# Nanobody design against a bacterial NTF2 fold domain-containing protein

Target sequence: MNLSHREPSLFSKTAWAVVFALLFSSVAIAEHSYTPPQGFVPDERTAISVAEAILTPIYGSNKIRSERPFKAMLKGDVWVVSGSLPRGWGGGVAVIELRKDDGRVLRVSHGK

Starting nanobody, numbered sequentially along the chain like the target: EVQLVESGGGLVQAGGSLRLSCVASGIDIRGSILAWYRQPPGNERDWVATILGRNTYYADSVKGRFTVSRDNAKNTLYLQMNSLEPEDTATYYCWDFKRQIWGQGTLVTVSS

Predicted structure:
């Protein structure tokens, strides 16, 4: 005589299916998305190079060249890259903010 | 050794289209910041477009006409150029911002 007649509940089968789907989704997401270990903008030299490339068509090559050297400061996970004031000039310099991990341009300005 | 090799340049009539390729070797382009530059005859090398992770950036002169993209499986960067104008005549170069490496260039000539 069978003393254990309960079938596994539908919840147990559903729980397995959900766990299996979540595991596959996690693997698919990992393969689809990639970020370099040090981020897309890993260092100051890279940050400055990208910044000048983006700023130049916006403000003109002569203006951006005149504001060299550009300097980069890492604040958290954001590169803040700014130009230098030419000697004897009043006014602002170009500034761009780049996310270190994915390279997103967060702000572009030419301050006063 | 890291190399960038451009191809797909040629003679095209104004209003036409052309797709340039830049095949990378020695690096994984998924984690690279790559750009297209162009050097018109007798002029400086000008920035055209950058691909940075999932983000793309374009010079104003090419927005809406040019599209930068990549094929990770082929380790190749593309520049789709539509509605070409004589002013687009240039040698087009692929650039890696991190490694500061140019390709050898591919010539595009747009005739009226």
């Amino acid at each position: 005589m069978n003393l254990s007649h309960r079938e596994p509940s539908l919840f147990s089968k559903t729980a397995w299916a959900v766990v299996f789907a979540l595991l596959f989704s996690s693997v698919a997401i990992a393969e689809h998305s990639y970020t370099p270990p040090q981020g897309f903008v890993p260092d100051e030299r890279t940050a400055i190079s990208v910044a000048e490339a983006i700023l130049t068509p916006i403000y003109g090559s002569n203006k951006i060249r005149s504001e060299r050297p550009f300097k980069a400061m890492l604040k958290g996970d954001v590169w803040v890259v700014s130009g230098s004031l030419p000697r004897g000039w009043g006014g602002g310099v170009a500034v761009i903010e780049l996310r270190k991990d994915d390279g997103r341009v967060l702000r572009v300005s030419h301050g006063k | 050794e890291v190399q960038l090799v451009e191809s797909g340049g040629g003679l095209v009539q104004a209003g036409g289209s052309l797709r340039l390729s830049c095949v990378a070797s020695g690096i994984d382009i998924r984690g690279s910041i790559l750009a297209w530059y162009r050097q018109p005859p007798g002029n400086e090398r000008d920035w055209v477009a950058t691909i940075l992770g999932r983000n793309t950036y374009y010079a104003d002169s090419v927005k809406g006409r040019f599209t930068v993209s990549r094929d990770n499986a082929k380790n190749t960067l593309y520049l789709q150029m539509n509605s070409l104008e004589p002013e687009d005549t240039a040698t087009y170069y692929c650039w890696d911002f991190k490694r500061q490496i140019w390709g050898q260039g591919t010539l595009v000539t747009v005739s009226s």

All structures here are predictions, and every effect described comes from a computed rating of the modelled interface, not from measurement.

## The three CDRs

The first step is Gly31Ala + Phe97Tyr + Arg99Ile. In the starting nanobody, Gly31 of CDR1 grazes target Tyr34, Pro36 and Phe40. In CDR3, Phe97 rests on the target's helical Ser49, Val50 and Ala53, while Arg99 just reaches target Arg45. Computed binding goes down. The variant has no reliable pose, so there are no new contacts to explain the drop.

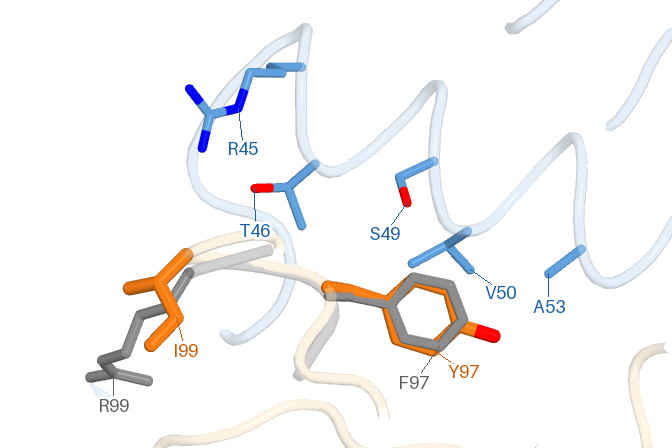
Phe97Tyr and Arg99Ile near target Arg45, Thr46, Ser49, Val50 and Ala53, with old side chains gray, new ones orange and target residues blue. Dashes in these pictures mark polar contacts in a single prediction; the description keeps to bonds found in a majority of the models.

Asn55Thr + Tyr57Ile + Lys98Tyr involves two CDRs. In CDR2, Asn55 hydrogen-bonds to the backbone of target Asp102, and Tyr57 lies against target Ile54 and Val105 while bonding to the backbone of Gly103 and Val105. Lys98 of CDR3 touches target Pro42. The variant scores far below the parent, still the starting design. Its placement is uncertain, but disturbing the bonds to the target's 102–105 loop is a plausible cause.

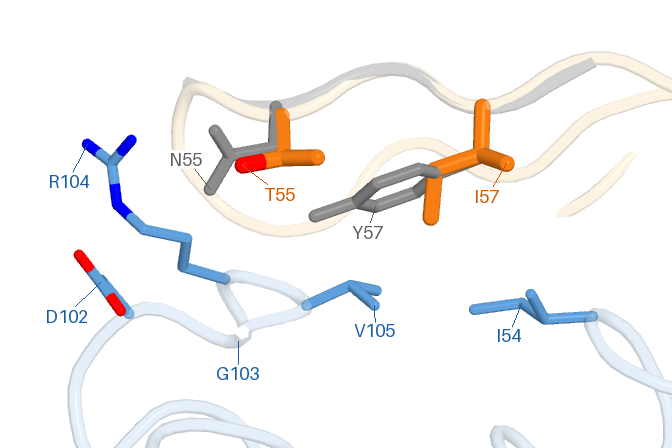
Tyr57Ile and Asn55Thr, overlaid on the parent's pose, near target Ile54 and residues 102–105.

Ser32Pro alters a CDR1 residue that only brushes target Phe40. Predicted affinity decreases sharply, and no dependable pose remains. So light a contact hardly explains this. Proline restricts the backbone and removes its amide hydrogen, so it may distort CDR1.

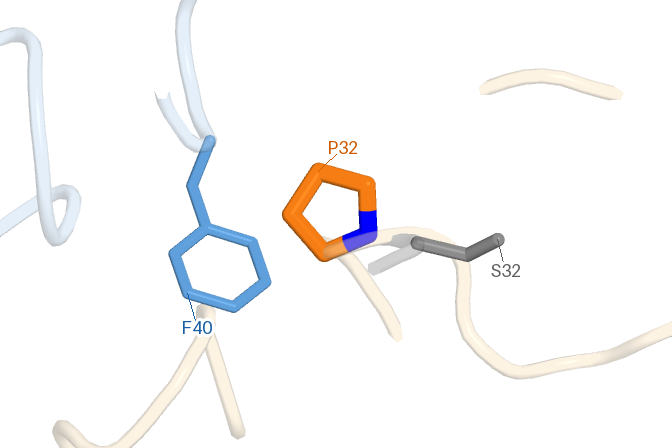
Ser32Pro beside target Phe40.

Gly31Tyr + Asn55Ile + Phe97Tyr replaces the glycine near target Pro36, the asparagine bonded to target Asp102 and the ring over target Val50. This is expected to be a much weaker binder than the parent. With no trustworthy complex and a swap in each CDR, the loss cannot be traced to one site.

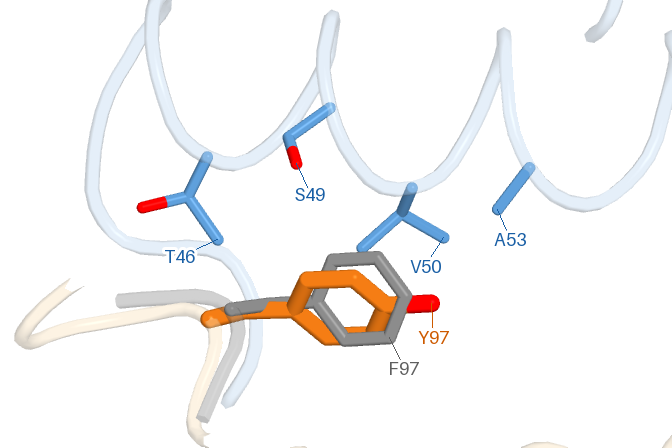
Phe97Tyr, overlaid on the parent's pose, near target Thr46, Ser49, Val50 and Ala53.

In Gly31Pro + Asn55Arg + Lys98Arg, the same glycine and asparagine change along with the lysine on target Pro42. Computed binding goes down, and the model cannot settle on a pose. Proline might strain CDR1, or Arg55 might be repelled by target Arg104, but neither is tested alone.

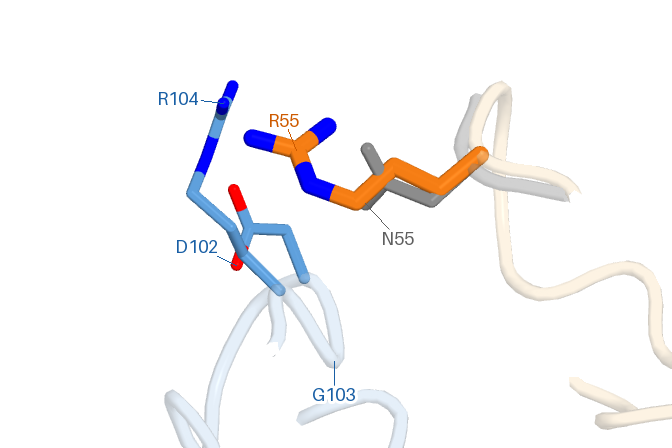
Asn55Arg, overlaid on the parent's pose, near target Asp102, Gly103 and Arg104.

Gly31Ser + Phe97Ser puts serine at the light CDR1 contact with target Tyr34, Pro36 and Phe40, and in place of the ring on target Ser49, Val50 and Ala53. The result scores far below the parent and lacks a credible pose. Serine is probably too small to cover the helix as phenylalanine does, though the swap at 31 may contribute.

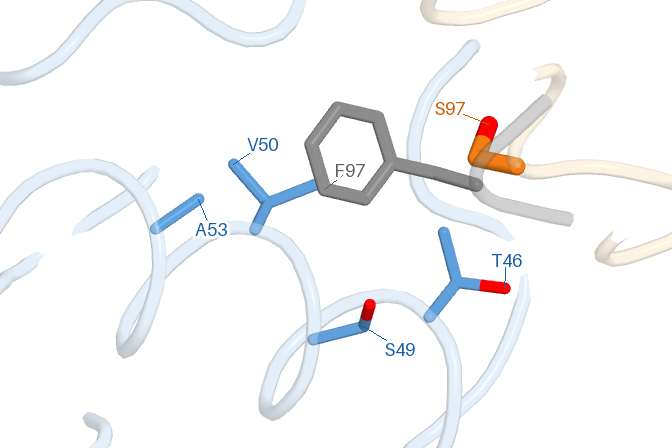
Phe97Ser, overlaid on the parent's pose, near target Thr46, Ser49, Val50 and Ala53.

## The target's 32–42 stretch and central helix

Gly31Gln + Arg54Tyr changes two marginal contacts: Gly31 skims target Tyr34, Pro36 and Phe40, and Arg54 of CDR2 skims target His32. Predicted affinity increases, and this variant becomes the parent. Gln31 now packs against target Pro36, while Tyr54 lies on target His32 and Ser33 and hydrogen-bonds to the backbone of both. The pair probably helps by making fuller contacts at the rim, with each swap's share unknown. Position 31 evidently need not be glycine.

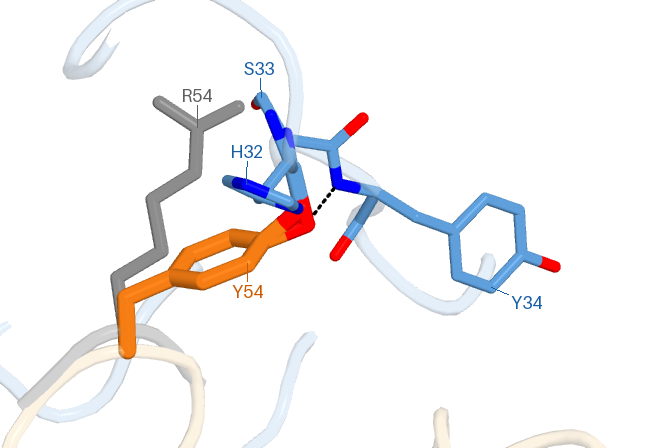
Arg54Tyr beside target His32, Ser33 and Tyr34.

Next comes Asn55Phe + Phe97His + Lys98Arg. In this parent, Asn55 only grazes target Asp102, Gly103 and Arg104, Phe97 covers target Ser49, Val50 and Ala53, and Lys98 just reaches target Thr46. Computed binding goes up, and all three swaps are carried forward.

Phe55 lies against target residues 102–104, and Arg98 meets target Pro42. His97 gives up target Ala53 but stays on Ser49 and Val50, adding a hydrogen bond to Ser49. Elsewhere, binder Ile33 loses target Phe40. A ring with polar nitrogens plausibly suits a patch that mixes serine and valine, but the gain belongs to the set.

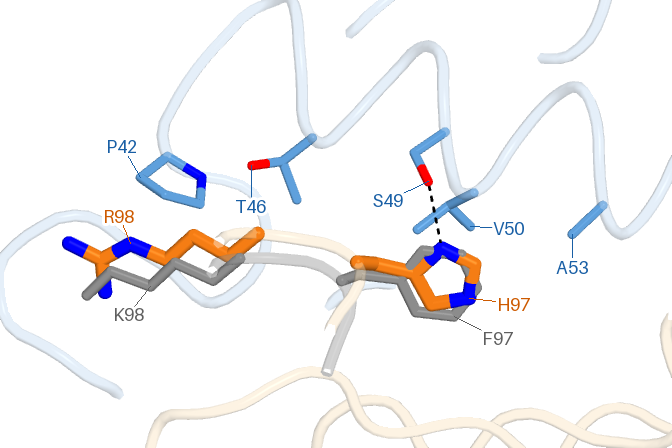
Phe97His and Lys98Arg near target Pro42, Thr46, Ser49, Val50 and Ala53.

Gln100Arg replaces a CDR3 residue resting on target Arg45. Predicted affinity is essentially unchanged, so the parent stays. Arg100 brings its positive charge close to that of target Arg45, while binder Leu52 picks up target Phe40. The repulsion may be mild, or offset by the added packing.

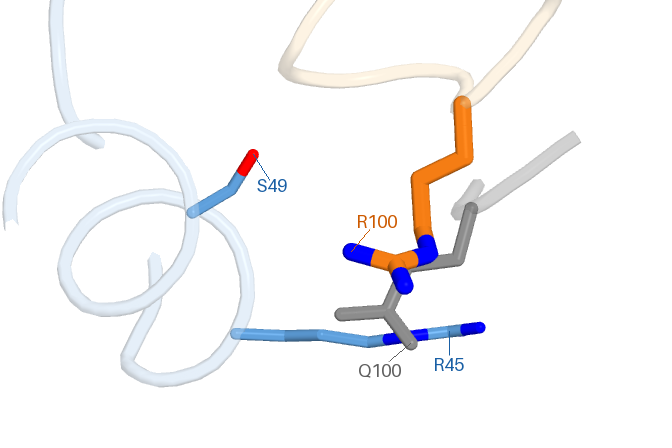
Gln100Arg near target Arg45 and Ser49.

## CDR2 and the target's 102–105 loop

Leu52Ser + Phe55Trp + Arg98Phe changes the CDR2 leucine that contacts target Val41, Val50 and Gly103, the ring on target residues 102–104 and the arginine on target Pro42. Computed binding goes down steeply, leaving no reliable pose. A small polar serine could leave a gap between the target's valines, although the other swaps may also cost something.

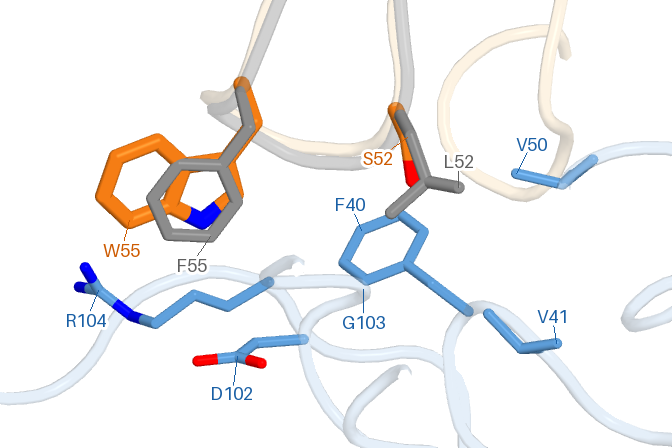
Leu52Ser and Phe55Trp, overlaid on the parent's pose, near target Phe40, Val41, Val50 and residues 102–104.

Leu52Trp + Tyr57Ile replaces that leucine and the tyrosine that packs on target Ile54 and Val105 and bonds to the loop backbone. The variant is expected to be a far weaker binder, and its position on the target is unresolved. Tryptophan may crowd the leucine's site, and isoleucine has no side-chain group for hydrogen bonding. Either could account for the result.

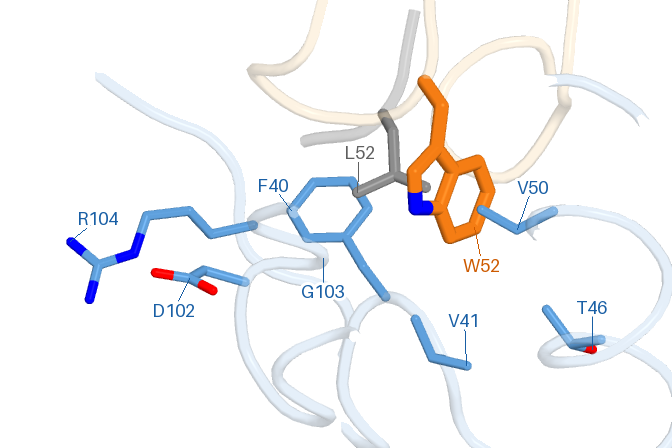
Leu52Trp among target Phe40, Val41, Thr46, Val50 and residues 102–104.

Tyr57His + His97Phe + Arg98Gln alters the tyrosine bonded to target Gly103 and Val105, the histidine bonded to target Ser49 and the arginine on target Pro42. It scores far below the parent, with no convincing pose. Phenylalanine at 97 is compatible with the starting complex, so suspicion leans toward the shorter ring at 57, without clearing the other swaps.

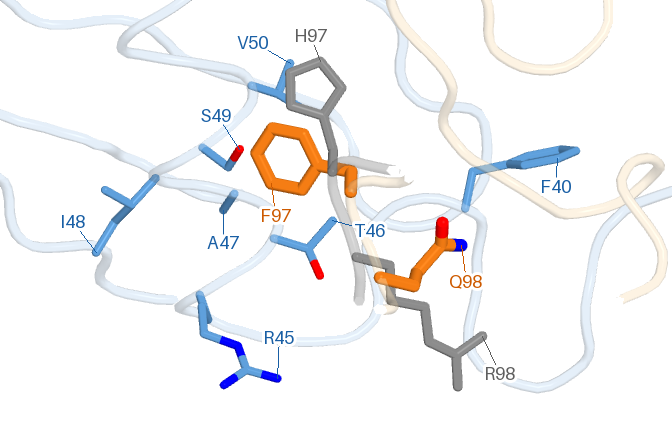
His97Phe and Arg98Gln, overlaid on the parent's pose, near target Phe40 and residues 45–50.

Gly53Ala + Tyr57Trp + His97Asn takes a CDR2 glycine that brushes target Phe40 and Asp102, together with the tyrosine on target Val105 and the histidine on target Ser49 and Val50. Predicted affinity decreases greatly, and the complex is poorly defined. Tryptophan may not reproduce tyrosine's fit, but alanine could also strain CDR2, and asparagine offers the helix less surface.

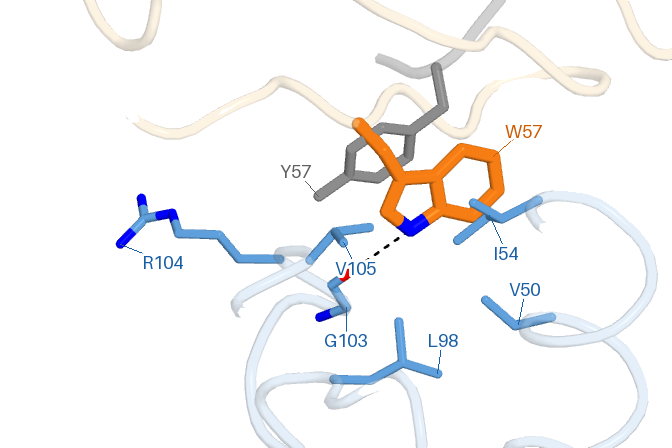
Tyr57Trp near target Val50, Ile54, Leu98 and residues 103–105.

Arg30Ser + Tyr57Asn replaces the CDR1 arginine lying on target Tyr34 and the tyrosine spanning target Ile54 and the 102–105 loop. Computed binding goes down by a wide margin. No firm pose emerges, but both side chains become shorter and may no longer reach their partners.

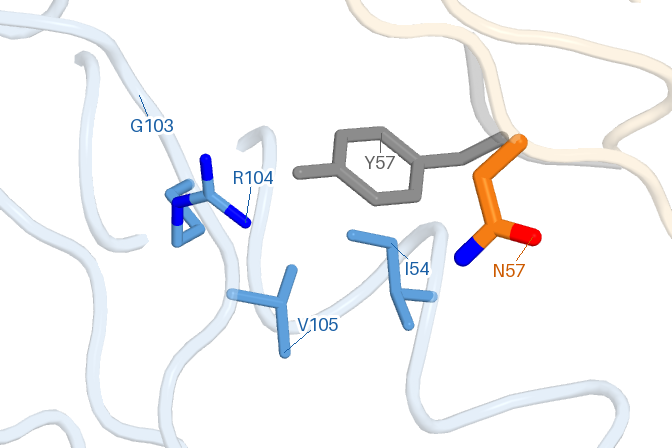
Tyr57Asn, overlaid on the parent's pose, near target Ile54, Gly103, Arg104 and Val105.

## The helix face and neighbouring loops

In Ala59Ile + His97Tyr + Arg98Trp, the outgoing residues are the CDR2 alanine on target Pro57, the histidine on target Ser49 and Val50, and the arginine on target Pro42. The variant scores about level with the parent and is not carried forward.

Ile59 stays on target Pro57. Tyr97 adds target Ala53 but lacks the hydrogen bond to Ser49. Trp98 spreads across target Pro36, Gln38, Phe40 and Pro42 and bonds to the Phe40 backbone, and binder Ile33 regains Phe40. However, binder Tyr57 loses target Ile54 and its bond to Gly103, so gains and losses may cancel. Tyrosine can be tolerated at 97, which cautions against blaming it for the earlier drops.

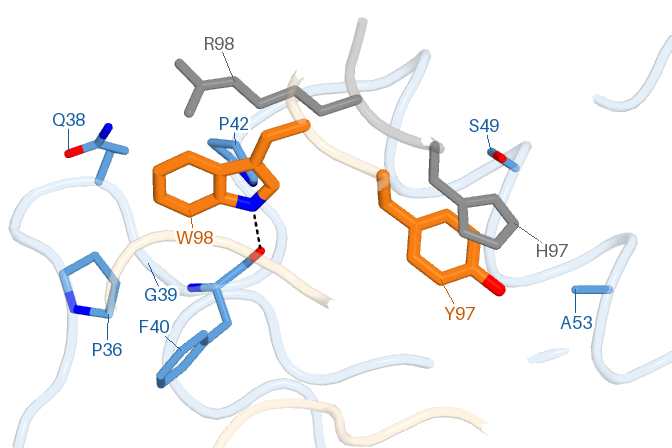
Arg98Trp and His97Tyr near target Pro36, Gln38, Gly39, Phe40, Pro42, Ser49 and Ala53.

Ile33Val removes one carbon from a CDR1 side chain that rests on target Val50. Predicted affinity increases greatly, and the variant becomes the parent. Val33 contacts target Thr46 instead, and binder Leu52 gains target Phe40. The smaller residue may let the surfaces seat more closely. Leu52 gains the same contact with Gln100Arg to no net benefit, so the contacts alone do not explain the size of this effect.

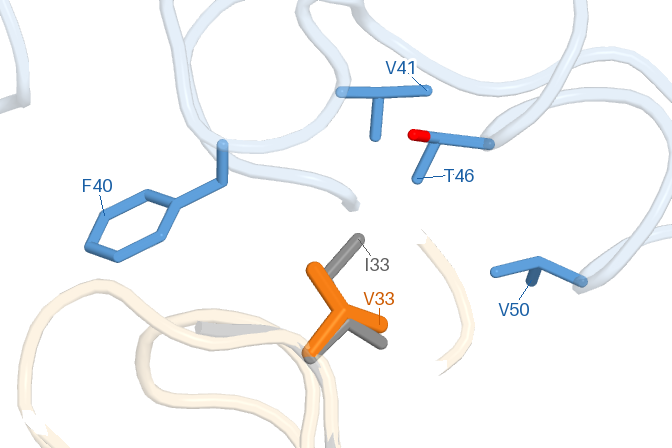
Ile33Val among target Phe40, Val41, Thr46 and Val50.

Tyr57Phe + His97Gln changes the two rings that hydrogen-bond to the target, Tyr57 to the Gly103 and Val105 backbone and His97 to Ser49. This is expected to be a much weaker binder than the parent, and it has no dependable pose. Phenylalanine lacks only tyrosine's hydroxyl, which hints that this group matters, but the loss of the ring at 97 could equally be responsible.

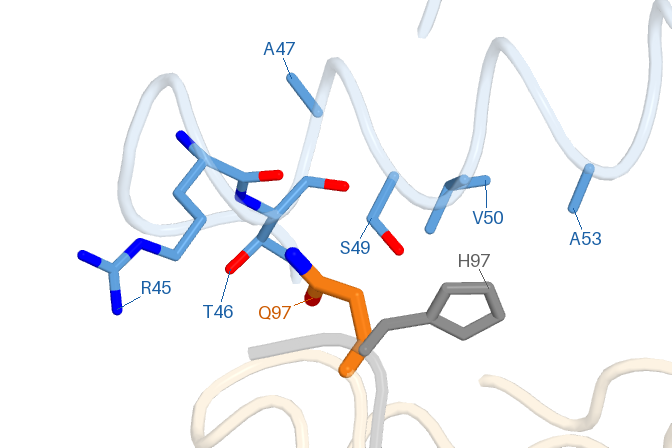
His97Gln, overlaid on the parent's pose, near target Arg45, Thr46, Ala47, Ser49, Val50 and Ala53.

## The whole complex

The best design carries Gly31Gln + Ile33Val + Arg54Tyr + Asn55Phe + Phe97His + Lys98Arg. It scores far above the starting nanobody, and its interface is predicted with confidence.

Its sequence: EVQLVESGGGLVQAGGSLRLSCVASGIDIRQSVLAWYRQPPGNERDWVATILGYFTYYADSVKGRFTVSRDNAKNTLYLQMNSLEPEDTATYYCWDHRRQIWGQGTLVTVSS

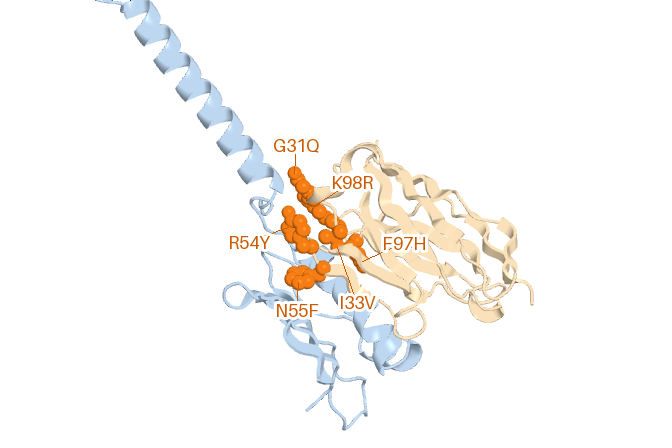
The final complex, with the target pale blue, the binder pale orange and side chains that differ from the start shown as orange spheres.

## What this target wants

On the target's central helix, the predictions favor a small hydrophobic residue at binder position 33, where valine against target Thr46 gives the only gain isolated to one swap. They also favor a ring at 97 over target Ser49 and Val50. Histidine there hydrogen-bonds to Ser49, as does binder Trp95. The framework, never varied, adds Trp47 on target Ala53, Ile54 and Pro57, and a salt bridge from Glu44 to target Arg65.

At the target's 102–105 loop, the favored binder residues are Tyr57 for packing and backbone hydrogen bonds, Phe55 for a flat contact, and a medium-sized hydrophobic Leu52 reaching from target Gly103 to Phe40 and Val41. Around the rim, binder Gln31 covers target Tyr34 and Pro36, and Arg98 meets target Pro42 and Thr46. Binder Tyr54 ends up on target Phe40, so its earlier bonds to His32 and Ser33 appear dispensable.

The predictions argue against proline at binder position 32. Every variant that replaces Tyr57 or Leu52, or puts a residue without a ring at 97, also scores far below its parent, though always with other swaps present. Arginine at 100 facing target Arg45 brings no computed benefit, nor does extra bulk at 59, 97 and 98 together.